Client: The target is dihydrofolate reductase from Erysipelothrix sp.: MLHLIVAMSKQGAIGLDGKLPWHHSGDLKHFKEVTWNQKVLMGRKTLAKLPRVLPNREIYCVTRQKDVSLPSGQEVTIINDFEGFCQQHQHSDDLFYIAGGASIYQVALPYVSEMIVSVINYDQEADTFFPSFIQEGFRLSRREKKEDFEILYYRR

The starting design is a 65-residue minibinder: QTIFERVTKSDDFKEFFIKNLGKDPSNMSEKEILSQFKKLSEEQLIELFKKFVQLQIAFNLFVNQ

The two are predicted to dock like this:
């Protein structure tokens, strides 16, 4: 079973110059709560930018490399065939959270059953956007308003 | 200038909008543009968000309020 978690602007922005264009403590807390004691999958470039290890989570690193050394010291399980992984686990009893970046989201979307989308109030420059998902047949199942952002739950 | 404004003021967007909706979007507000998207077929919406992915969340929120 594959779920997807992402933080984006109202226009779907997820990055600028290889980084998240904002710092949002409420969304960071939400991410921690959702992913606590879960299997979390990220691209190597995204993992390399994390300032510290993510405790109490099983981290999967998508990369073509056979070995990975992350600046944070985060231990990871390496995935070299990500689309094959998605096909294998799409209907399995194991739950994985796909946590980006953009190329990882794009490959995963056809296999994801739920998307958890944080909408951050940001309307400035971005160069990286969440991929188109209109064809995937997701329906908005729940909308949760927080103090200074909101969370959209998409299912299919 | 917002991302929405930058995308919807592009020549590529204007061409798409005139072709599919018969109107020039240049002086429309965001709300007016999103209201016009409601008139598009599902096939036209698929094409829209393949070309202008930045607009899909704004439209989804607009129709689900």
């Amino acid at each position: 079973m594959l779920h997807l978690i992402v933080a984006m602007s109202k226009q779907g922005a997820i990055g600028l110059d290889g980084k998240l264009p904002w710092h949002h403590s409420g969304d960071l807390k939400h991410f921690k709560e959702v992913t606590w004691n879960q299997k979390v999958l990220m691209g190597r470039k995204t993992l390399a930018k994390l300032p510290r290890v993510l405790p109490n989570r099983e981290i999967y690193c998508v990369t073509r490399q056979k070995d990975v050394s992350l600046p944070s010291g985060q231990e990871v399980t390496i995935i070299n065939d990500f689309e094959g992984f998605c096909q294998q686990h799409q209907h399995s009893d194991d739950l994985f959270y796909i946590a980006g970046g953009a190329s990882i989201y794009q490959v995963a979307l056809p296999y994801v059953s739920e998307m958890i989308v944080s909408v951050i109030n940001y309307d400035q420059e971005a160069d990286t956007f969440f991929p188109s998902f209109i064809q995937e047949g997701f329906r908005l199942s729940r909308r949760e308003k927080k103090e200074d952002f909101e969370i959209l739950y998409y299912r299919r | 200038q917002t991302i929405f404004e930058r995308v919807t003021k592009s020549d590529d967007f204007k061409e798409f909008f005139i072709k599919n909706l018969g109107k020039d979007p240049s002086n429309m507000s965001e709300k007016e543009i999103l209201s016009q998207f409601k008139k598009l077929s599902e096939e036209q919406l698929i094409e829209l968000f393949k070309k202008f992915v930045q607009l899909q969340i704004a439209f989804n929120l607009f129709v689900n309020q």

Which part of the target are we looking at?

Consultant: The site takes in the target's Met8 to Gln11, Asp123 to Ala126 and Phe129 to Gln135, which are mostly loop, plus strand residues such as Leu140, Leu152 and Tyr154. The starting binder has no reliable placement on the target. All structures and outcomes here are computed, not measured.

Client: In the first trial, is the glutamate 30 to arginine variant worse at binding than the starting design?

Consultant: No, it is predicted to be about equivalent. Arg30, in the binder's third helix, only grazes the target's Gln11, which seems too little to matter. The starting design remains the current lead.

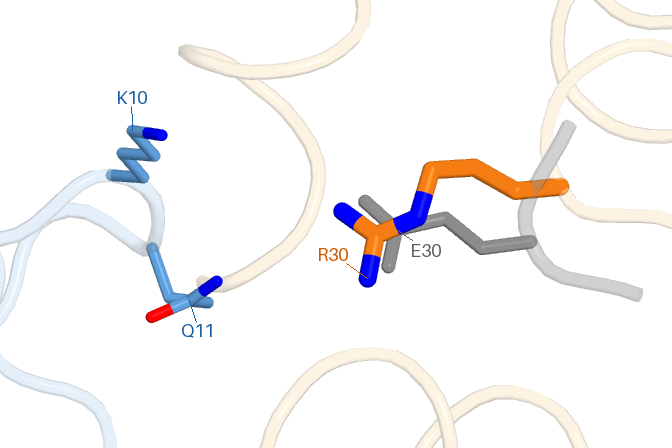
Glutamate 30 to arginine, with the old side chain gray, the new one orange, and target Lys10 and Gln11 blue. Throughout, dashed lines are the polar contacts of just the one model drawn; only those that persist from model to model count as bonds in the text.

Client: Does valine 53 to phenylalanine lose or gain affinity?

Consultant: It loses predicted affinity. Neither version of this fifth-helix position gives a dependable bound structure, so contacts cannot explain the loss.

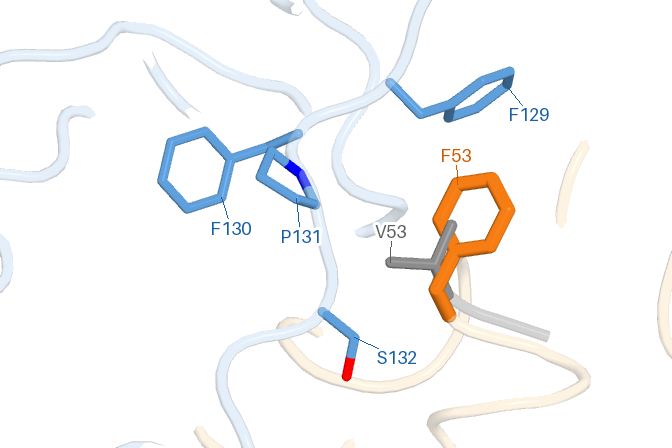
Valine 53 to phenylalanine, with target Phe129 through Ser132.

Client: Is glutamine 56 to glutamate likely to gain or lose affinity?

Consultant: Likely to gain, and this variant becomes the current lead. The binder now settles into a defined position. Its Glu56, in the fifth helix, lies against the target's Ser132, Phe133 and Ile134, hydrogen bonding to Ser132 and to the backbone of the other two. A carboxylate accepts hydrogen bonds through both oxygens, which probably suits the backbone NH groups available where this target loop enters a helix.

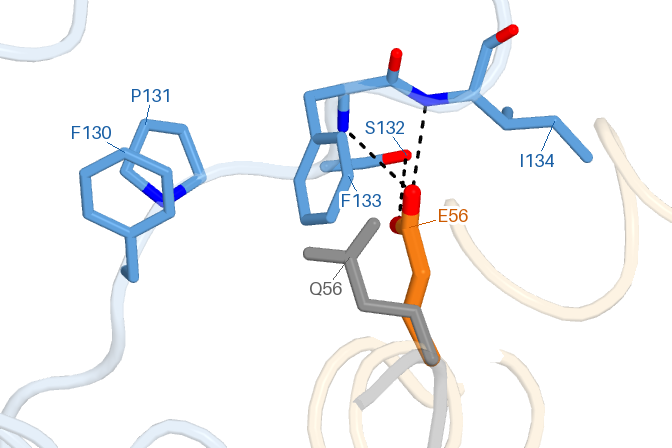
Glutamine 56 to glutamate, with target Phe130 through Ile134.

Client: How does glutamine 54 to threonine change binding?

Consultant: It sharply erodes predicted binding. Gln54, in the binder's fifth helix, rests against the target's Phe129, and with threonine the complex becomes uncertain. A shorter side chain may be unable to reach that ring.

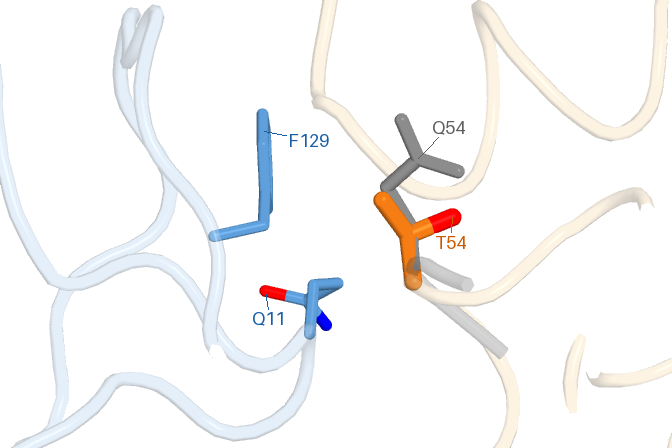
Glutamine 54 to threonine, with target Gln11 and Phe129.

Client: Is the phenylalanine 49 to arginine variant worse at binding than the current lead?

Consultant: Yes, it is predicted to be far worse. Phe49, in the binder's fourth helix, sits against the target's Ile134, whereas the arginine variant has no convincing placement. A charged group is presumably a poor partner for that hydrocarbon side chain.

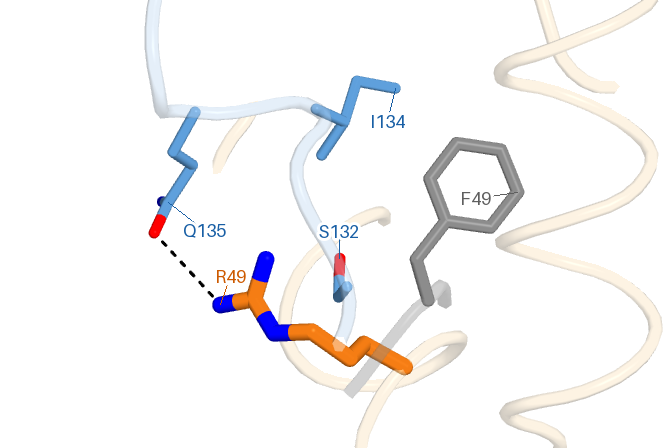
Phenylalanine 49 to arginine, with target Ser132, Ile134 and Gln135.

Client: Does leucine 45 to tyrosine lose or gain affinity?

Consultant: It is expected to lose affinity. The binder's Leu45, a helical turn from its Phe49, also touches the target's Ile134. With tyrosine, no clear binding arrangement emerges, perhaps because the larger, hydroxyl-tipped ring fits poorly in leucine's space.

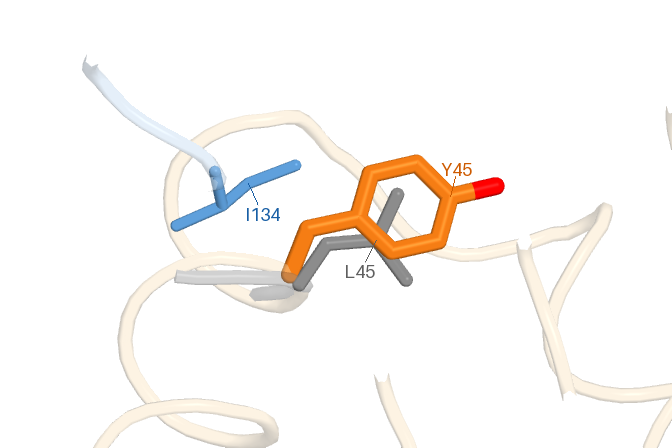
Leucine 45 to tyrosine, with target Ile134.

Client: What is your assessment of glutamine 54 to alanine, gain or loss?

Consultant: Likely to lose affinity. The binder's Ala54 touches the target's Gln11 instead of Phe129, and the binder's Lys50 gains a hydrogen bond to the target's Gln135. These apparently fail to make up for glutamine's contact with the ring. Alanine costs less than threonine, so length is not the whole story; its greater tendency to form helices may soften the loss.

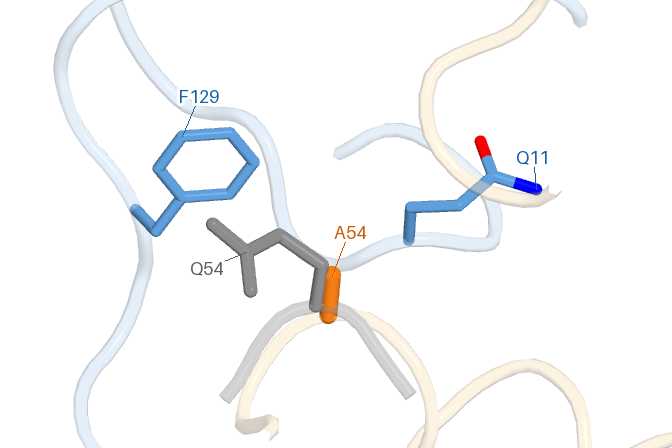
Glutamine 54 to alanine, with target Gln11 and Phe129.

Client: Briefly, what does phenylalanine 49 to asparagine do to binding?

Consultant: It weakens modelled binding. The ring that meets the target's Ile134 is gone, and the binder's position becomes doubtful. Small, polar asparagine probably cannot supply the same nonpolar surface.

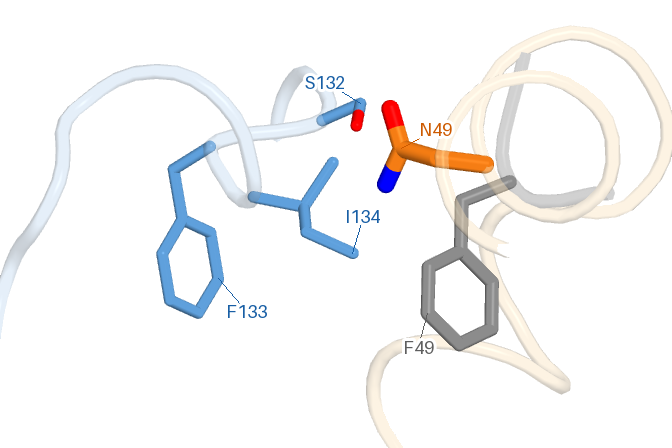
Phenylalanine 49 to asparagine, overlaid on the earlier design's pose, with target Ser132, Phe133 and Ile134.

Client: Does glutamate 56 to tryptophan make a worse binder than the current lead?

Consultant: Yes, a much worse one by prediction, with no trustworthy bound structure. Tryptophan is bulky and cannot accept hydrogen bonds as glutamate does, so the network with the target's Ser132 and the backbone of Phe133 and Ile134 is presumably lost.

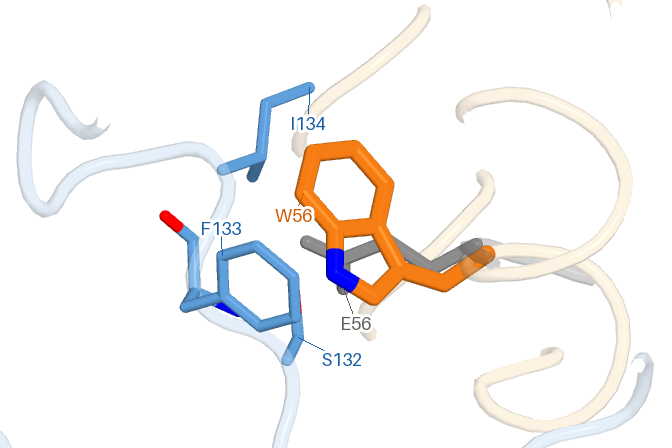
Glutamate 56 to tryptophan, with target Ser132, Phe133 and Ile134.

Client: Can you tell me whether phenylalanine 49 to tryptophan loses or gains affinity?

Consultant: It loses a great deal of predicted affinity. Phenylalanine's contact with the target's Ile134 gives way to an unresolved complex, so being aromatic is not enough. Taken with arginine and asparagine, this suggests that the position needs phenylalanine's size and shape as well as its nonpolar character.

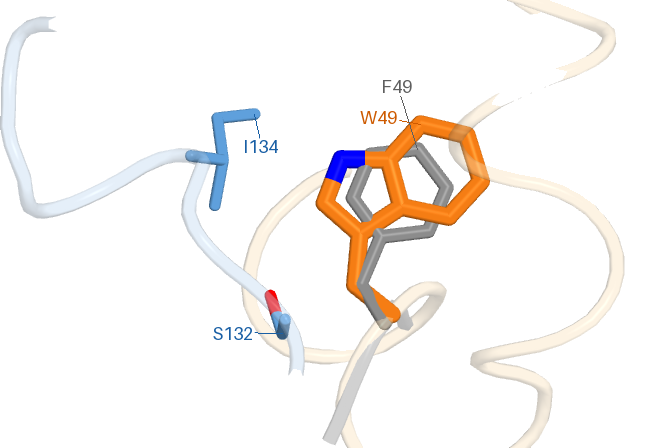
Phenylalanine 49 to tryptophan, with target Ser132 and Ile134.

Client: Would you expect glutamate 56 to asparagine to gain or lose affinity?

Consultant: I would expect a large loss. The binder no longer has a definite position against the target's Ser132 to Ile134. Asparagine can form hydrogen bonds, but it is shorter and neutral. Since glutamine has the length and still trails glutamate, the carboxylate itself seems to matter.

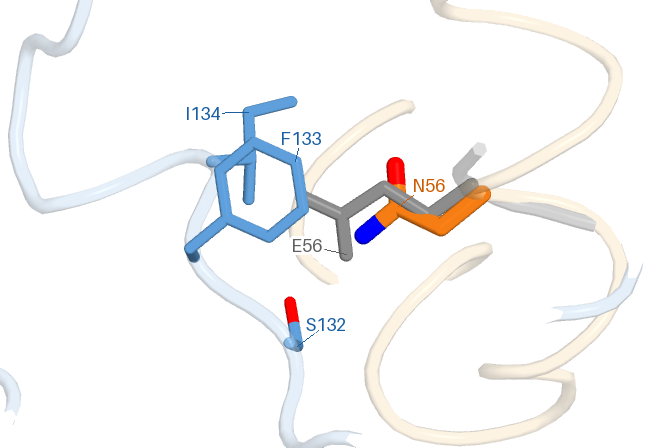
Glutamate 56 to asparagine, overlaid on the earlier design's pose, with target Ser132, Phe133 and Ile134.

Client: How does leucine 45 to asparagine affect binding?

Consultant: It severely erodes computed binding, and the variant cannot be placed with confidence. Asparagine is roughly leucine's shape but polar, which points to a need for hydrophobic contact with the target's Ile134.

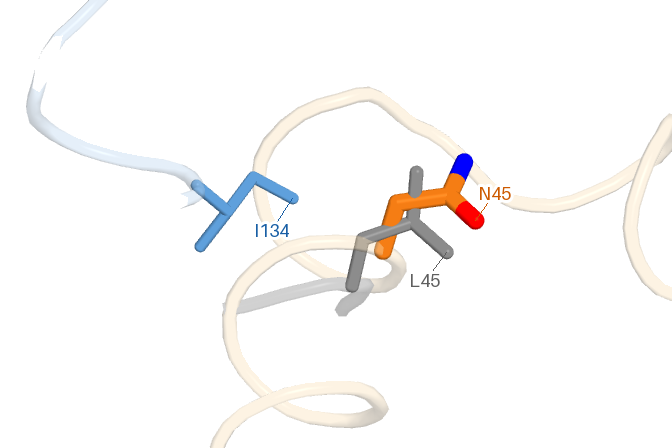
Leucine 45 to asparagine, overlaid on the earlier design's pose, with target Ile134.

Client: Is the isoleucine 46 to aspartate variant worse than the current lead?

Consultant: Yes, it is predicted to bind far less well. Ile46, in the binder's fourth helix, leans on the target's Gln135, while aspartate leaves the complex ill defined. The swap removes nonpolar surface and adds a charge that may be costly to shield from water.

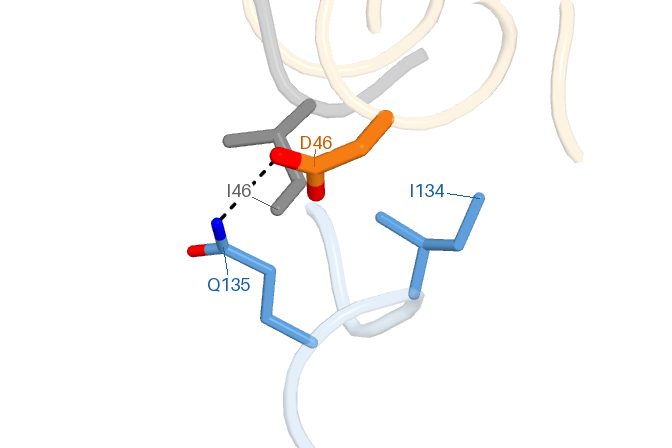
Isoleucine 46 to aspartate, with target Ile134 and Gln135.

Client: Is affinity lost or gained with leucine 45 to proline?

Consultant: The prediction is a heavy loss. No reliable arrangement replaces leucine's contact with the target's Ile134. Proline has less reach and lacks a backbone NH, so it may also disturb the binder's fourth helix.

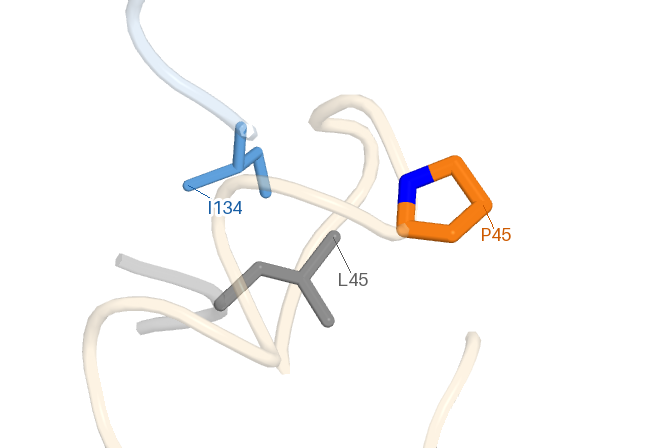
Leucine 45 to proline, overlaid on the earlier design's pose, with target Ile134.

Client: Is isoleucine 57 to leucine likely to gain or lose affinity?

Consultant: Likely to gain a great deal, and the swap joins Glu56 in the current lead. Ile57, in the binder's fifth helix, contacts the target's Met8, Lys10 and Phe133. Leucine keeps Met8 and Lys10 but gives up Phe133, so the contacts alone do not explain the gain. Leucine branches farther from the backbone and generally suits helices better, which may allow a more relaxed fit.

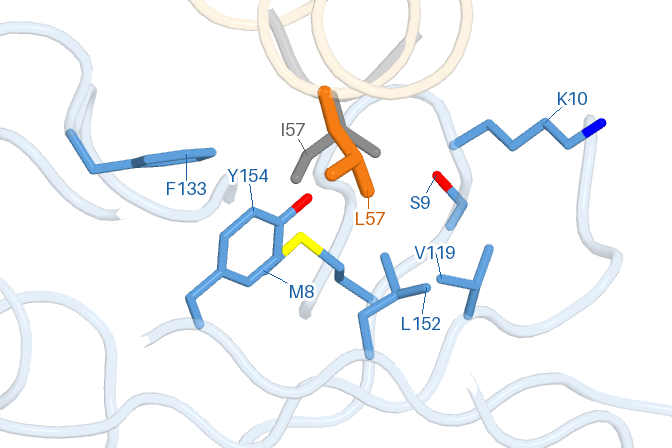
Isoleucine 57 to leucine, with target residues including Met8, Lys10, Phe133 and Tyr154.

Client: How does valine 53 to proline change binding?

Consultant: It leaves predicted binding about as it is, so the current lead keeps valine. The binder's Val53 nestles against the target's Pro131 and Ser132, while proline only brushes Phe130 and Ser132. Proline often disrupts helices, and these contacts do not show why it is tolerated. Compactness may count, given the loss with phenylalanine, though that trial uses the starting design.

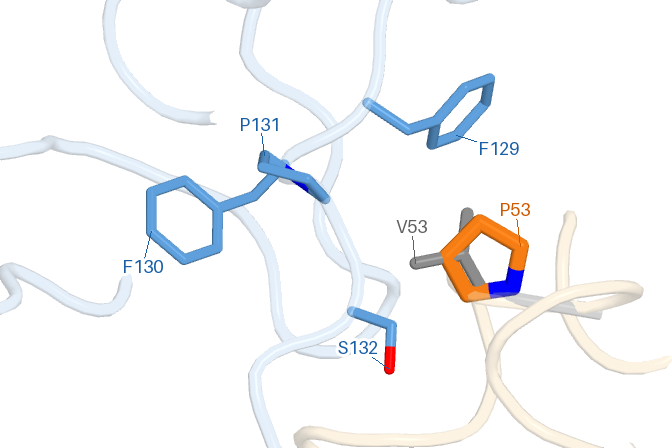
Valine 53 to proline, with target Phe129 through Ser132.

Client: Is the threonine 2 to arginine variant worse at binding than the current lead?

Consultant: No, it is predicted to be better, and the swap is kept. Thr2, in the binder's first helix, rests on the target's Asp123. Arg2 only skims Asp123 and Glu125, but the binder's Arg6 gains a salt bridge with the target's Glu125. The benefit may therefore be partly indirect, and extra positive charge plausibly suits this acidic loop.

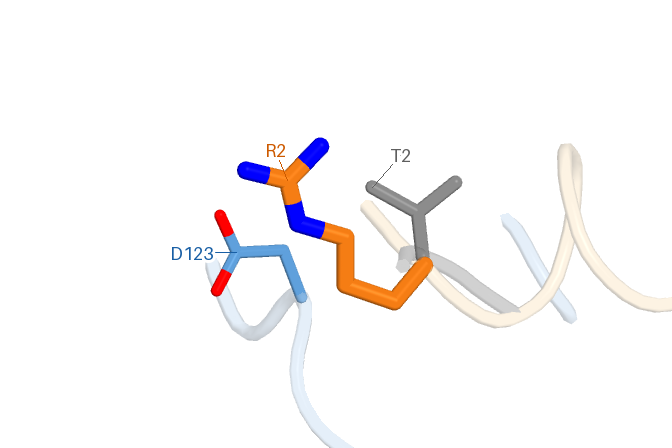
Threonine 2 to arginine, with target Asp123.

Client: Which design is best overall?

Consultant: The one combining glutamine 56 to glutamate, isoleucine 57 to leucine and threonine 2 to arginine. It has a confidently modelled interface and is predicted to bind far better than the start.

Its sequence is: QRIFERVTKSDDFKEFFIKNLGKDPSNMSEKEILSQFKKLSEEQLIELFKKFVQLELAFNLFVNQ

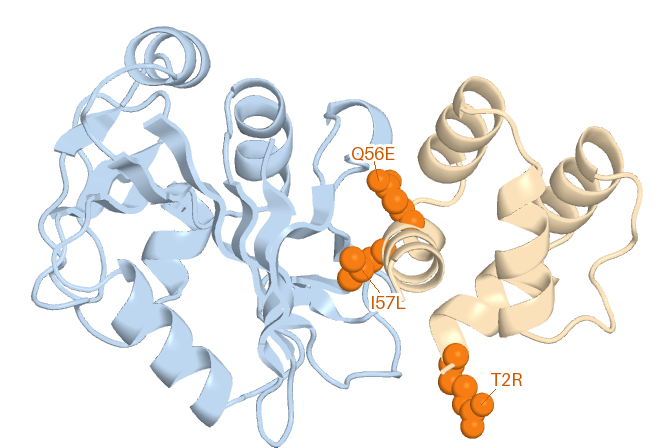
The whole final complex, with the target pale blue, the binder pale orange, and side chains that differ from the start as orange spheres.

Client: So what does this target want from a binder?

Consultant: The predictions favor glutamate at binder position 56, hydrogen bonding to the target's Ser132 and the backbone of Phe133 and Ile134. Beside it, they favor leucine over isoleucine at 57, against the target's Met8 and Lys10. They also favor well-fitted nonpolar side chains on the fourth helix, with the binder's Leu45 and Phe49 on the target's Ile134 and the binder's Ile46 on the target's Gln135.

Binder position 54 does best with glutamine reaching the target's Phe129, and 53 seems to suit a compact residue. Arginines at 2 and 6 complement the target's Asp123 and Glu125. The binder's Asn60 and Leu61 extend the modelled interface to the target's Tyr154 and Leu152, though no trial tests them.

The predictions argue against replacing the binder's carboxylate at 56, shortening 54, putting polar or charged residues at 45, 46 or 49, adding bulk at 45, 49 or 53, and placing proline at 45.